Scientist: The target is the CRISPR type III-B/RAMP module-associated protein Cmr5: MSNIENIEHERAKEAWSCVDYVNTEERDTFKKEYRSVVMKTPTMIITNGLGQTLAFLKSKGKNDANKPEEKLYKDIEGWLNKRVQWNAKGELMEKVISLPNDKFRYATAEALSFLSWMKRFADAVLPKEES

The starting design is a 67-residue minibinder: NEEDEEEEEKLKEVKLFIKFILTEGTNWSFEAKLELLKRLVEGIGYEDEEEAVELFKKAYEEWKKKQ

Computed backbone of the complex, before any changes:
């Protein structure tokens, strides 16, 4: 198995863990809202960048574990902490904005790859909001 | 052509779904494994669900021999 296939599997494993937790431990309102923010976040990263997107999630989450945006912020943090060699200590947002350009691009790519799996699993198992 | 390349990439994704389900869903019922596969396949727009199911069944039997 190549290193590329191993990394893709690890992204899928981590993404499943995050989505399955929501599907098993949270009420339907949270599930629907989490699904919604997961589905929208990759486009936000592409349009506004990783930093602004993380700031948005943190602002909406308000350090409240009952907020889906806070959960998603923490899920992205968990994956990035496994993949990124940080230049700074502290909170995820501080670590991300301290990255040199090449590491920032790497972190952005890893967030998008991870979120691609998050979207796949959220679409498959979490309830959809009324459209 | 572009349509053939897109289908080849989707087939690669289907195979990744199968591998994931077999390695991480070992304790799931066969029906639960199959249901998740079908939802994942639908979610990426892979039109040949019957082929995906057939691939899964073949991979499942091979996986069982290695256990």
């Amino acid at each position: 198995m190549s290193n590329i296939e191993n990394i893709e599997h690890e992204r899928a494993k981590e993404a499943w863990s995050c989505v399955d937790y929501v599907n098993t431990e949270e009420r339907d309102t949270f599930k629907k809202e989490y699904r919604s923010v997961v589905m929208k976040t990759p486009t936000m990263i592409i349009t506004n960048g990783l930093g602004q997107t993380l700031a948005f999630l943190k602002s909406k989450g308000k350090n409240d574990a009952n907020k889906p945006e806070e959960k998603l912020y923490k899920d992205i943090e968990g994956w990035l902490n496994k993949r990124v060699q940080w230049n700074a200590k502290g909170e995820l947002m501080e670590k991300v904005i301290s990255l040199p350009n090449d590491k920032f691009r790497y972190a952005t790519a890893e967030a998008l790859s991870f979120l691609s799996w998050m979207k796949r699993f959220a679409d498959a198992v979490l309830p959809k909001e009324e459209s | 052509n572009e349509e053939d390349e897109e289908e080849e990439e989707k087939l690669k994704e289907v195979k990744l779904f199968i591998k994931f389900i077999l390695t991480e869903g070992t304790n799931w019922s066969f029906e639960a494994k199959l249901e998740l596969l079908k939802r994942l396949v639908e979610g990426i727009g892979y039109e040949d669900e019957e082929e995906a199911v057939e691939l899964f069944k073949k991979a499942y039997e091979e996986w069982k021999k290695k256990q």

How does it sit?

Colleague: Its first two helices lie against a mostly helical patch, with Phe20 meeting the target's Ala12, Trp16 and Phe121. Nearby binder residues cover the target's Trp117 and pair with its Arg120. These structures and all the binding outcomes are predictions, with no measurements behind them.

Scientist: In the binder's first helix, Leu16 rests on the target's Trp117, beside that Phe20 contact. L16I with F20Y: good idea or bad idea for binding?

Colleague: Bad idea; predicted binding drops sharply, and no reliable pose emerges. Tyrosine may push a hydroxyl into a nonpolar patch, while isoleucine branches closer to the backbone than leucine. Either mutation could be responsible.

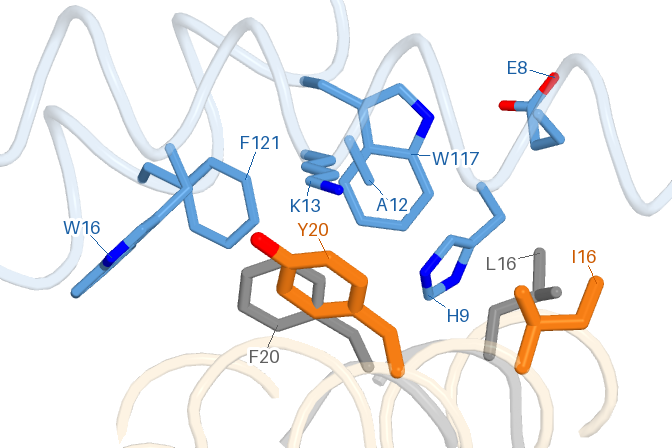
Binder mutations F20Y and L16I, overlaid on the earlier pose near target Trp16, Trp117 and Phe121, with old side chains gray, new ones orange and target residues blue. Throughout, dashed lines are the polar contacts of just the one model drawn; the text follows the consensus of the predictions, so the two can differ.

Scientist: Along that helix, Glu13 forms a salt bridge with the target's Arg120, and Phe17 joins Leu16 on its Trp117. Can I order E13K, L16A and F17V without losing binding?

Colleague: No, expect a steep loss. The binder's placement becomes uncertain. Lysine would face a like charge, and the smaller side chains probably leave the tryptophan exposed.

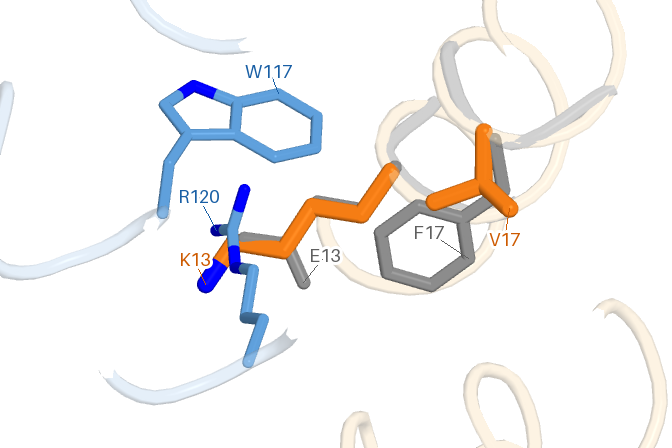
E13K and F17V on the earlier pose, beside target Trp117 and Arg120.

Scientist: Binder Glu24 hydrogen-bonds to the target's His9 and leans on its Lys13. If the design acquires E24P, plus L16R and F17Q over target Trp117, which way does binding move?

Colleague: Far downward, most likely, with no dependable pose. Polar groups replace the hydrophobic cover, and proline may disturb the helix while giving up the hydrogen bond.

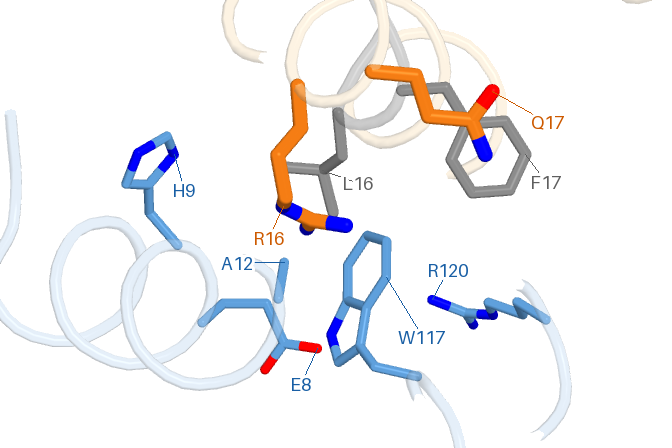
F17Q and L16R on the earlier pose, near target His9, Trp117 and Arg120.

Scientist: Predict the consequence of L16M, F17W and E24N, at those same binder positions facing the target's Trp117 and His9.

Colleague: Probably much weaker engagement, and the docking is unresolved. Methionine and tryptophan are still hydrophobic, so shape may matter, or the shorter, neutral asparagine may fail to reach the histidine.

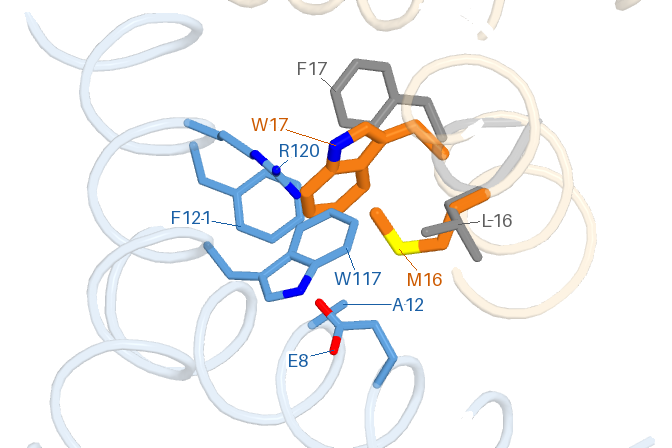
F17W and L16M on the earlier pose, near target Trp117, Arg120 and Phe121.

Scientist: Binder Glu13 and Phe17 both touch the target's Arg120. Is E13K with F17Y a good idea?

Colleague: No, modelled affinity falls heavily, leaving no trustworthy arrangement. Turning a salt bridge into repulsion is a plausible cause, though the added hydroxyl could also contribute.

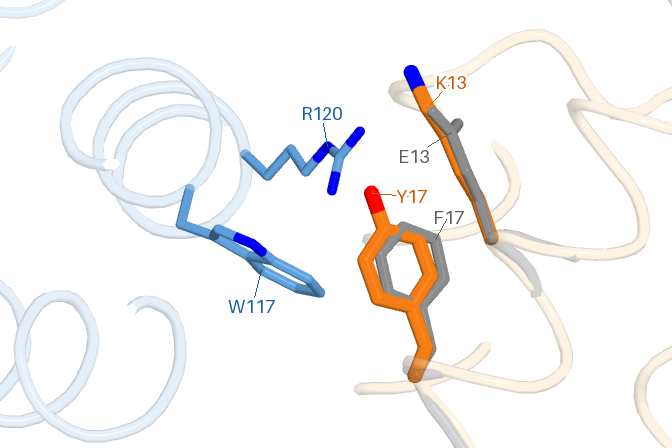
F17Y and E13K on the earlier pose, beside target Trp117 and Arg120.

Scientist: Ile44, in the binder's second helix, just grazes that arginine. Can I safely order I44F with E13M at the salt bridge?

Colleague: No, binding is predicted to drop a long way, and the complex is poorly defined. Methionine cannot pair with the charge, and phenylalanine may crowd the same spot.

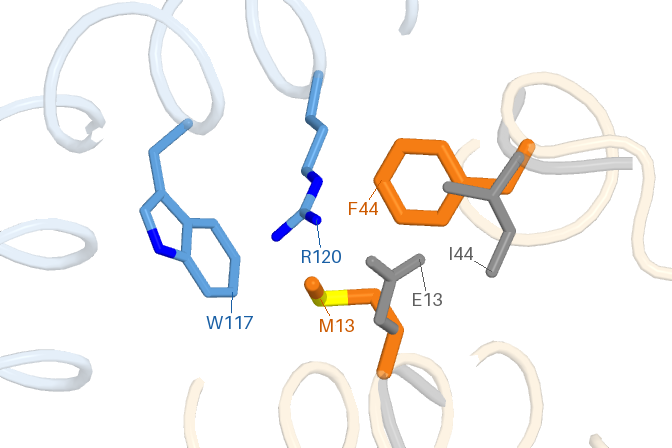
E13M and I44F on the earlier pose, next to target Trp117 and Arg120.

Scientist: Suppose the binder takes F20V and E24A, where it meets the target's Trp16 and Phe121, and its His9 and Lys13, respectively. Where does binding go?

Colleague: Well down, in the prediction, without a convincing pose. Both side chains shrink, presumably leaving a hollow among the aromatic rings and removing a hydrogen bond.

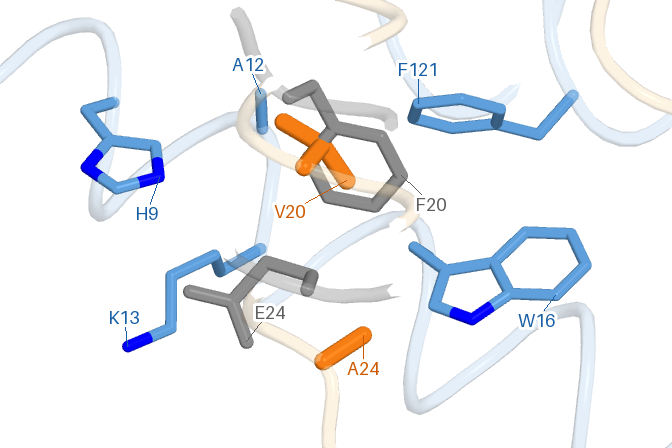
F20V and E24A with target His9, Ala12, Lys13, Trp16 and Phe121.

Scientist: Arg39, in the second helix, lies against the target's Ala124 and hydrogen-bonds to its backbone. What follows from R39D, with E13L and L16F opposite target Arg120 and Trp117?

Colleague: Probably far weaker engagement; no clear binding mode appears. Aspartate cannot donate that hydrogen bond, leucine cannot form the salt bridge, and phenylalanine may be too bulky.

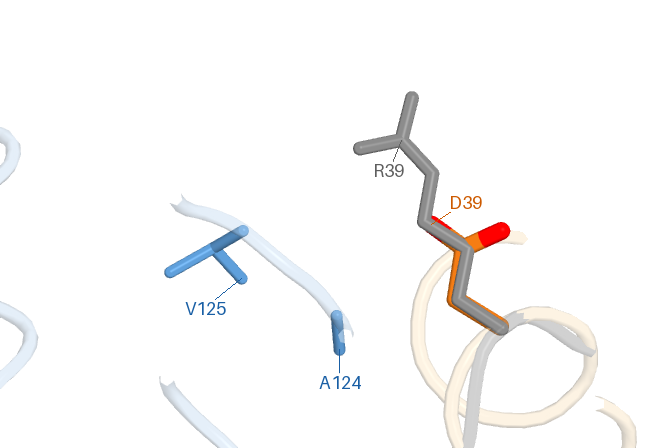
R39D on the earlier pose, beside target Ala124 and Val125.

Scientist: Its neighbor Leu40 sits on the target's Arg120 and Phe121. L40E, with E13I and E24M at the contacts to target Arg120 and His9: good or bad?

Colleague: Bad; computed affinity plunges and the pose is doubtful. Glutamate might seem a partner for the arginine, but here it could bury a charge against phenylalanine. Two existing polar contacts also lose their acids.

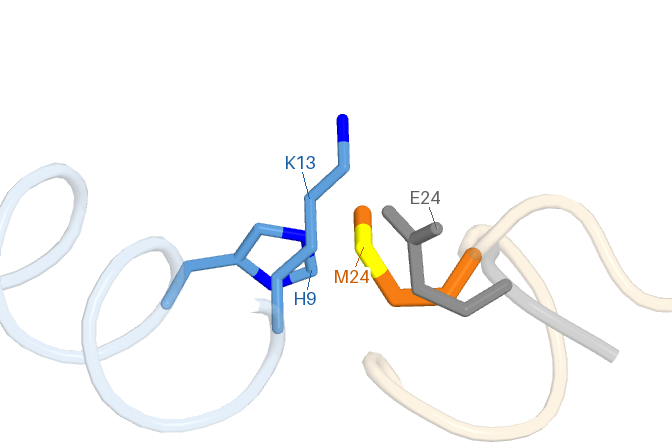
E24M on the earlier pose, beside target His9 and Lys13.

Scientist: Binder Glu9 in the first helix and Trp63 in the third have no steady target contact. Can I order E9D and W63H without worry?

Colleague: No, binding is expected to suffer badly, with no reliable placement. The contacts don't explain it. Aspartate is a poorer helix former and the tryptophan may support the binder's fold, but those are guesses.

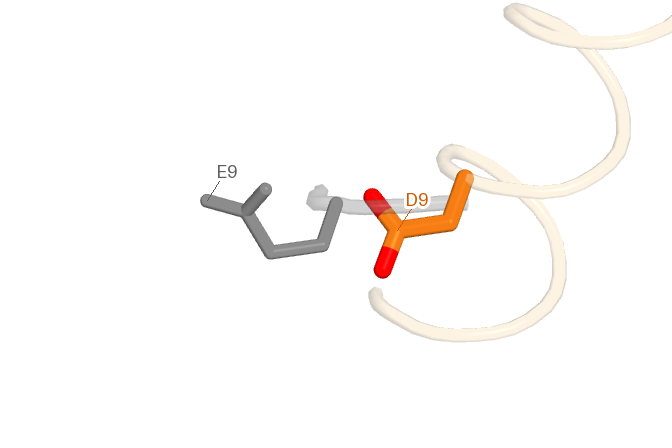
E9D, with no target residue close enough to be drawn.

Scientist: Imagine F17K and L40Q, where the binder covers the target's Trp117, Arg120 and Phe121, plus E24A opposite its His9. Which direction?

Colleague: Steeply downward, most likely, and the binder finds no settled position. Two hydrophobic contacts turn polar, with lysine probably unwelcome beside the arginine, and alanine cannot keep the hydrogen bond.

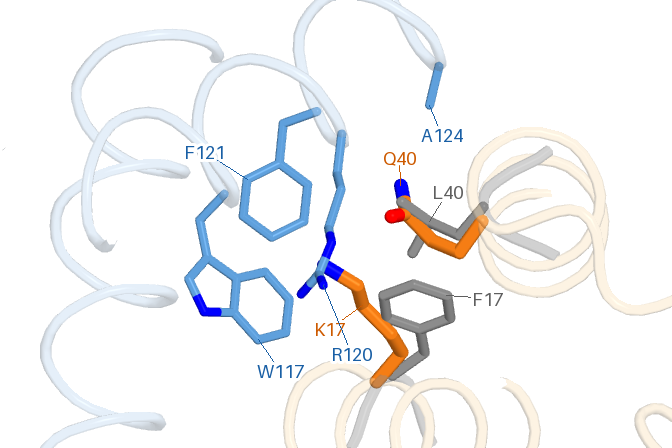
L40Q and F17K on the earlier pose, near target Trp117, Arg120, Phe121 and Ala124.

Scientist: The binder's loop residue Trp28 rests on the target's Trp16, and first-helix Thr23 brushes its His9. Predict the effect of W28I and T23S, with E13V at the salt bridge.

Colleague: Probably much weaker engagement, again without a credible pose. Isoleucine lacks the broad face that suits a tryptophan partner, serine offers less surface, and valine has no charge. Their shares can't be separated.

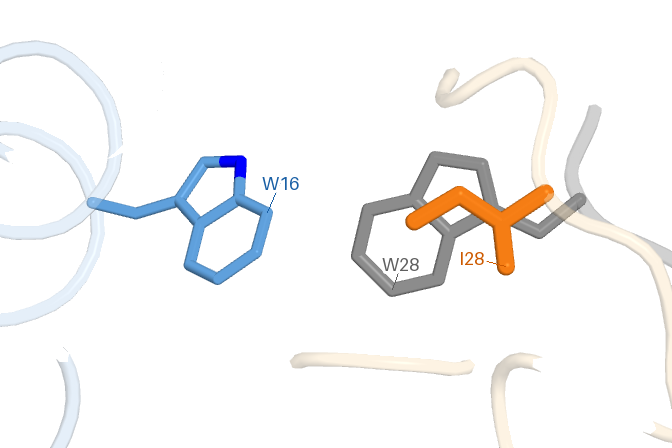
W28I on the earlier pose, beside target Trp16.

Scientist: How about F20L against the target's Trp16 and Phe121, E13I at its Arg120 and R39E at its Ala124? Good idea?

Colleague: Bad idea; the predicted loss is large and the docking uncertain. Leucine may fill the aromatic patch less well, and neither of the other replacements can make the original polar bond.

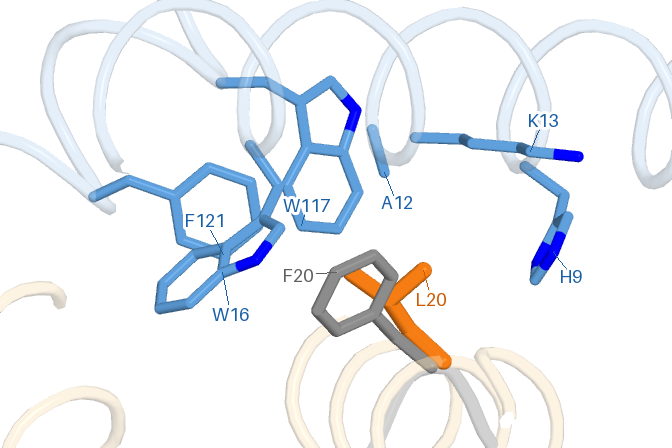
F20L on the earlier pose, among target Ala12, Trp16, Trp117 and Phe121.

Scientist: Binder Thr23 only skims the target's His9, and Glu47, in a loop, has no lasting contact. Can I order T23I and E47K without losing binding?

Colleague: Yes, predicted binding improves greatly, and this becomes the current lead. Ile23 settles against the histidine, where a larger nonpolar side chain plausibly covers the ring better. Lys47 makes no steady contact, but could help by reducing the binder's negative charge, so neither mutation gets sole credit.

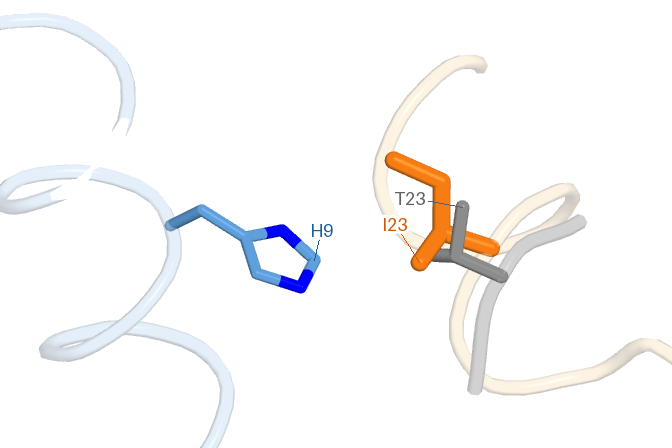
T23I beside target His9.

Scientist: If the current lead acquires E13A, L16S and F17W, where it meets the target's Arg120 and Trp117, which way does binding move?

Colleague: Sharply downward, most likely, and the pose is no longer dependable. A larger ring apparently cannot make up for losing the salt bridge and the leucine, and may itself fit badly.

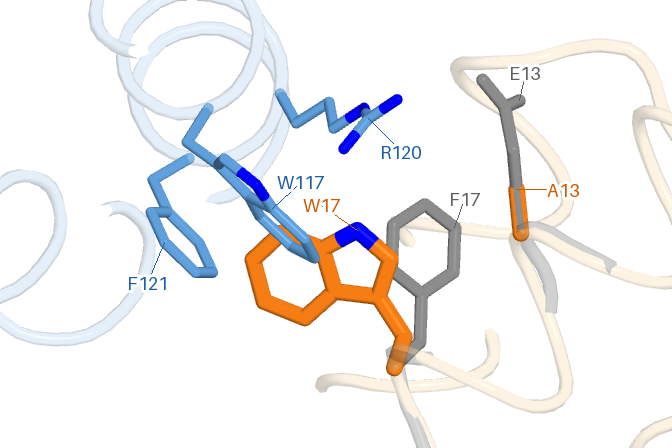
F17W and E13A on the earlier pose, near target Trp117, Arg120 and Phe121.

Scientist: Binder Lys12 in the first helix, Thr26 in the loop and Glu42 in the second helix make no steady target contact. What do you predict for K12A, T26K and E42K?

Colleague: Probably stronger engagement, and all three join the current lead. None of the new residues holds onto the target either, so contacts don't account for the gain. Alanine may steady the helix, or the shift in charge may help.

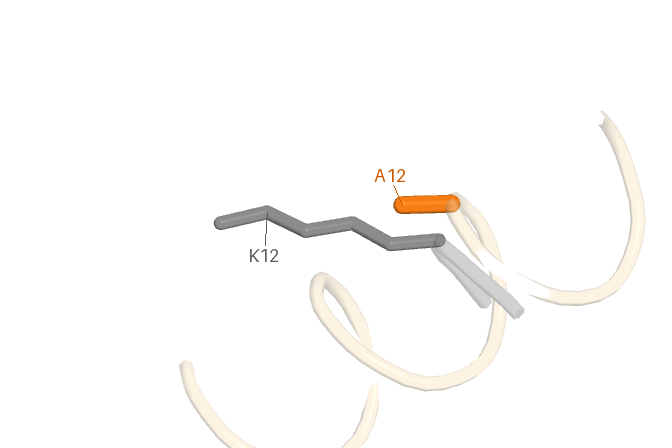
K12A, with no target residue near enough to appear.

Scientist: In the current lead, Phe17 covers the target's Trp117 and Arg120, Ile23 its His9, and second-helix Leu36 its Trp16. F17Y, I23T and L36I: good or bad?

Colleague: Bad; modelled binding drops far below the current lead's. Tyr17 keeps the target's Trp117 and hydrogen-bonds to its Arg120, which binder Ile44 now also lies against. Thr23 still meets the histidine. But Ile36 leaves the target's Trp16 and only grazes its Val125. That lost packing, or the return to threonine, may outweigh the new contacts.

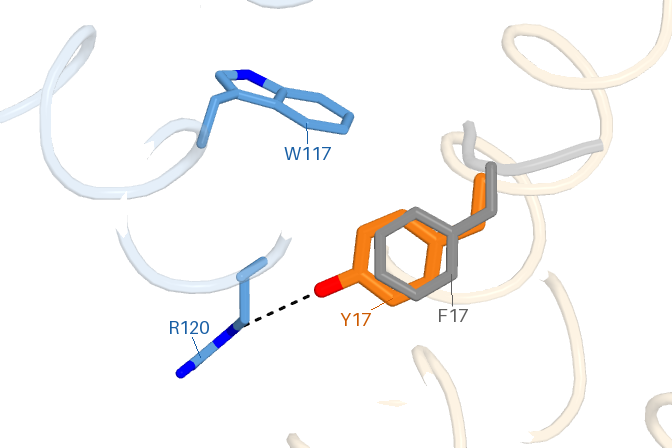
F17Y with target Trp117 and Arg120.

Scientist: First-helix Lys19 now lightly touches the target's Met1 and Glu5, while Glu24 bonds to its His9 and lies against both that residue and its Lys13. Can I safely order K19L and E24Y?

Colleague: No, expect binding to fall a long way, with no reliable pose. Tyrosine may be too large for the glutamate's place, and both mutations remove charges lying near opposite ones on the target.

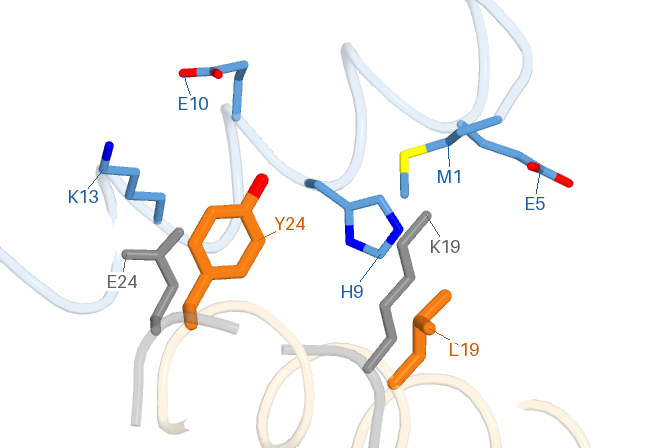
E24Y and K19L on the earlier pose, near target Met1, Glu5, His9 and Lys13.

Scientist: Which design is best overall?

Colleague: The one carrying K12A, T23I, T26K, E42K and E47K. Its predicted binding is far better than the starting design's, with a confidently modelled interface. Its sequence is: NEEDEEEEEKLAEVKLFIKFILIEGKNWSFEAKLELLKRLVKGIGYKDEEEAVELFKKAYEEWKKKQ

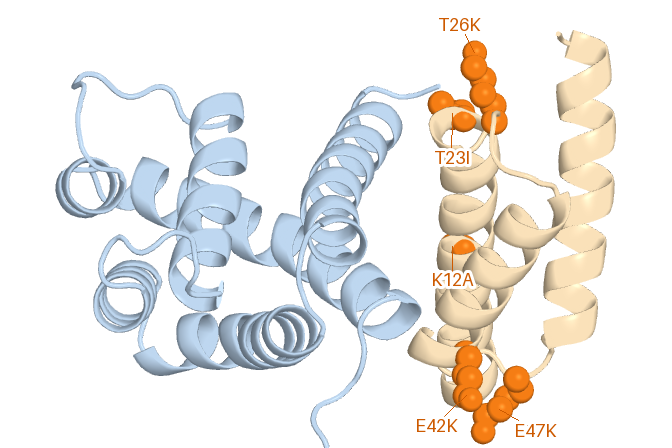
The final complex, with the target pale blue, the binder pale orange and side chains that differ from the start as orange spheres.

Scientist: So what does this target want from a binder?

Colleague: The predictions favor a closely fitted hydrophobic face. Binder Leu16 and Phe17 cover the target's Trp117, Phe20 meets its Ala12, Trp16 and Phe121, Trp28 and Leu36 also cover its Trp16, and Leu40 lies on its Arg120, Phe121 and Ala124.

Around that face, they favor an acid at binder position 13 for the target's Arg120, glutamate at 24 for its His9 and Lys13, and arginine at 39 for its Ala124 backbone. Isoleucine at 23 against the histidine, and a less negative surface away from the interface, accompany the predicted gains.

They argue against shrinking the hydrophobic contacts, making them polar, or removing or reversing those charges. Even similar-looking replacements, and one pair of mutations outside the interface, appear in much poorer designs. Every step changes several residues, so these preferences are inferences from combinations.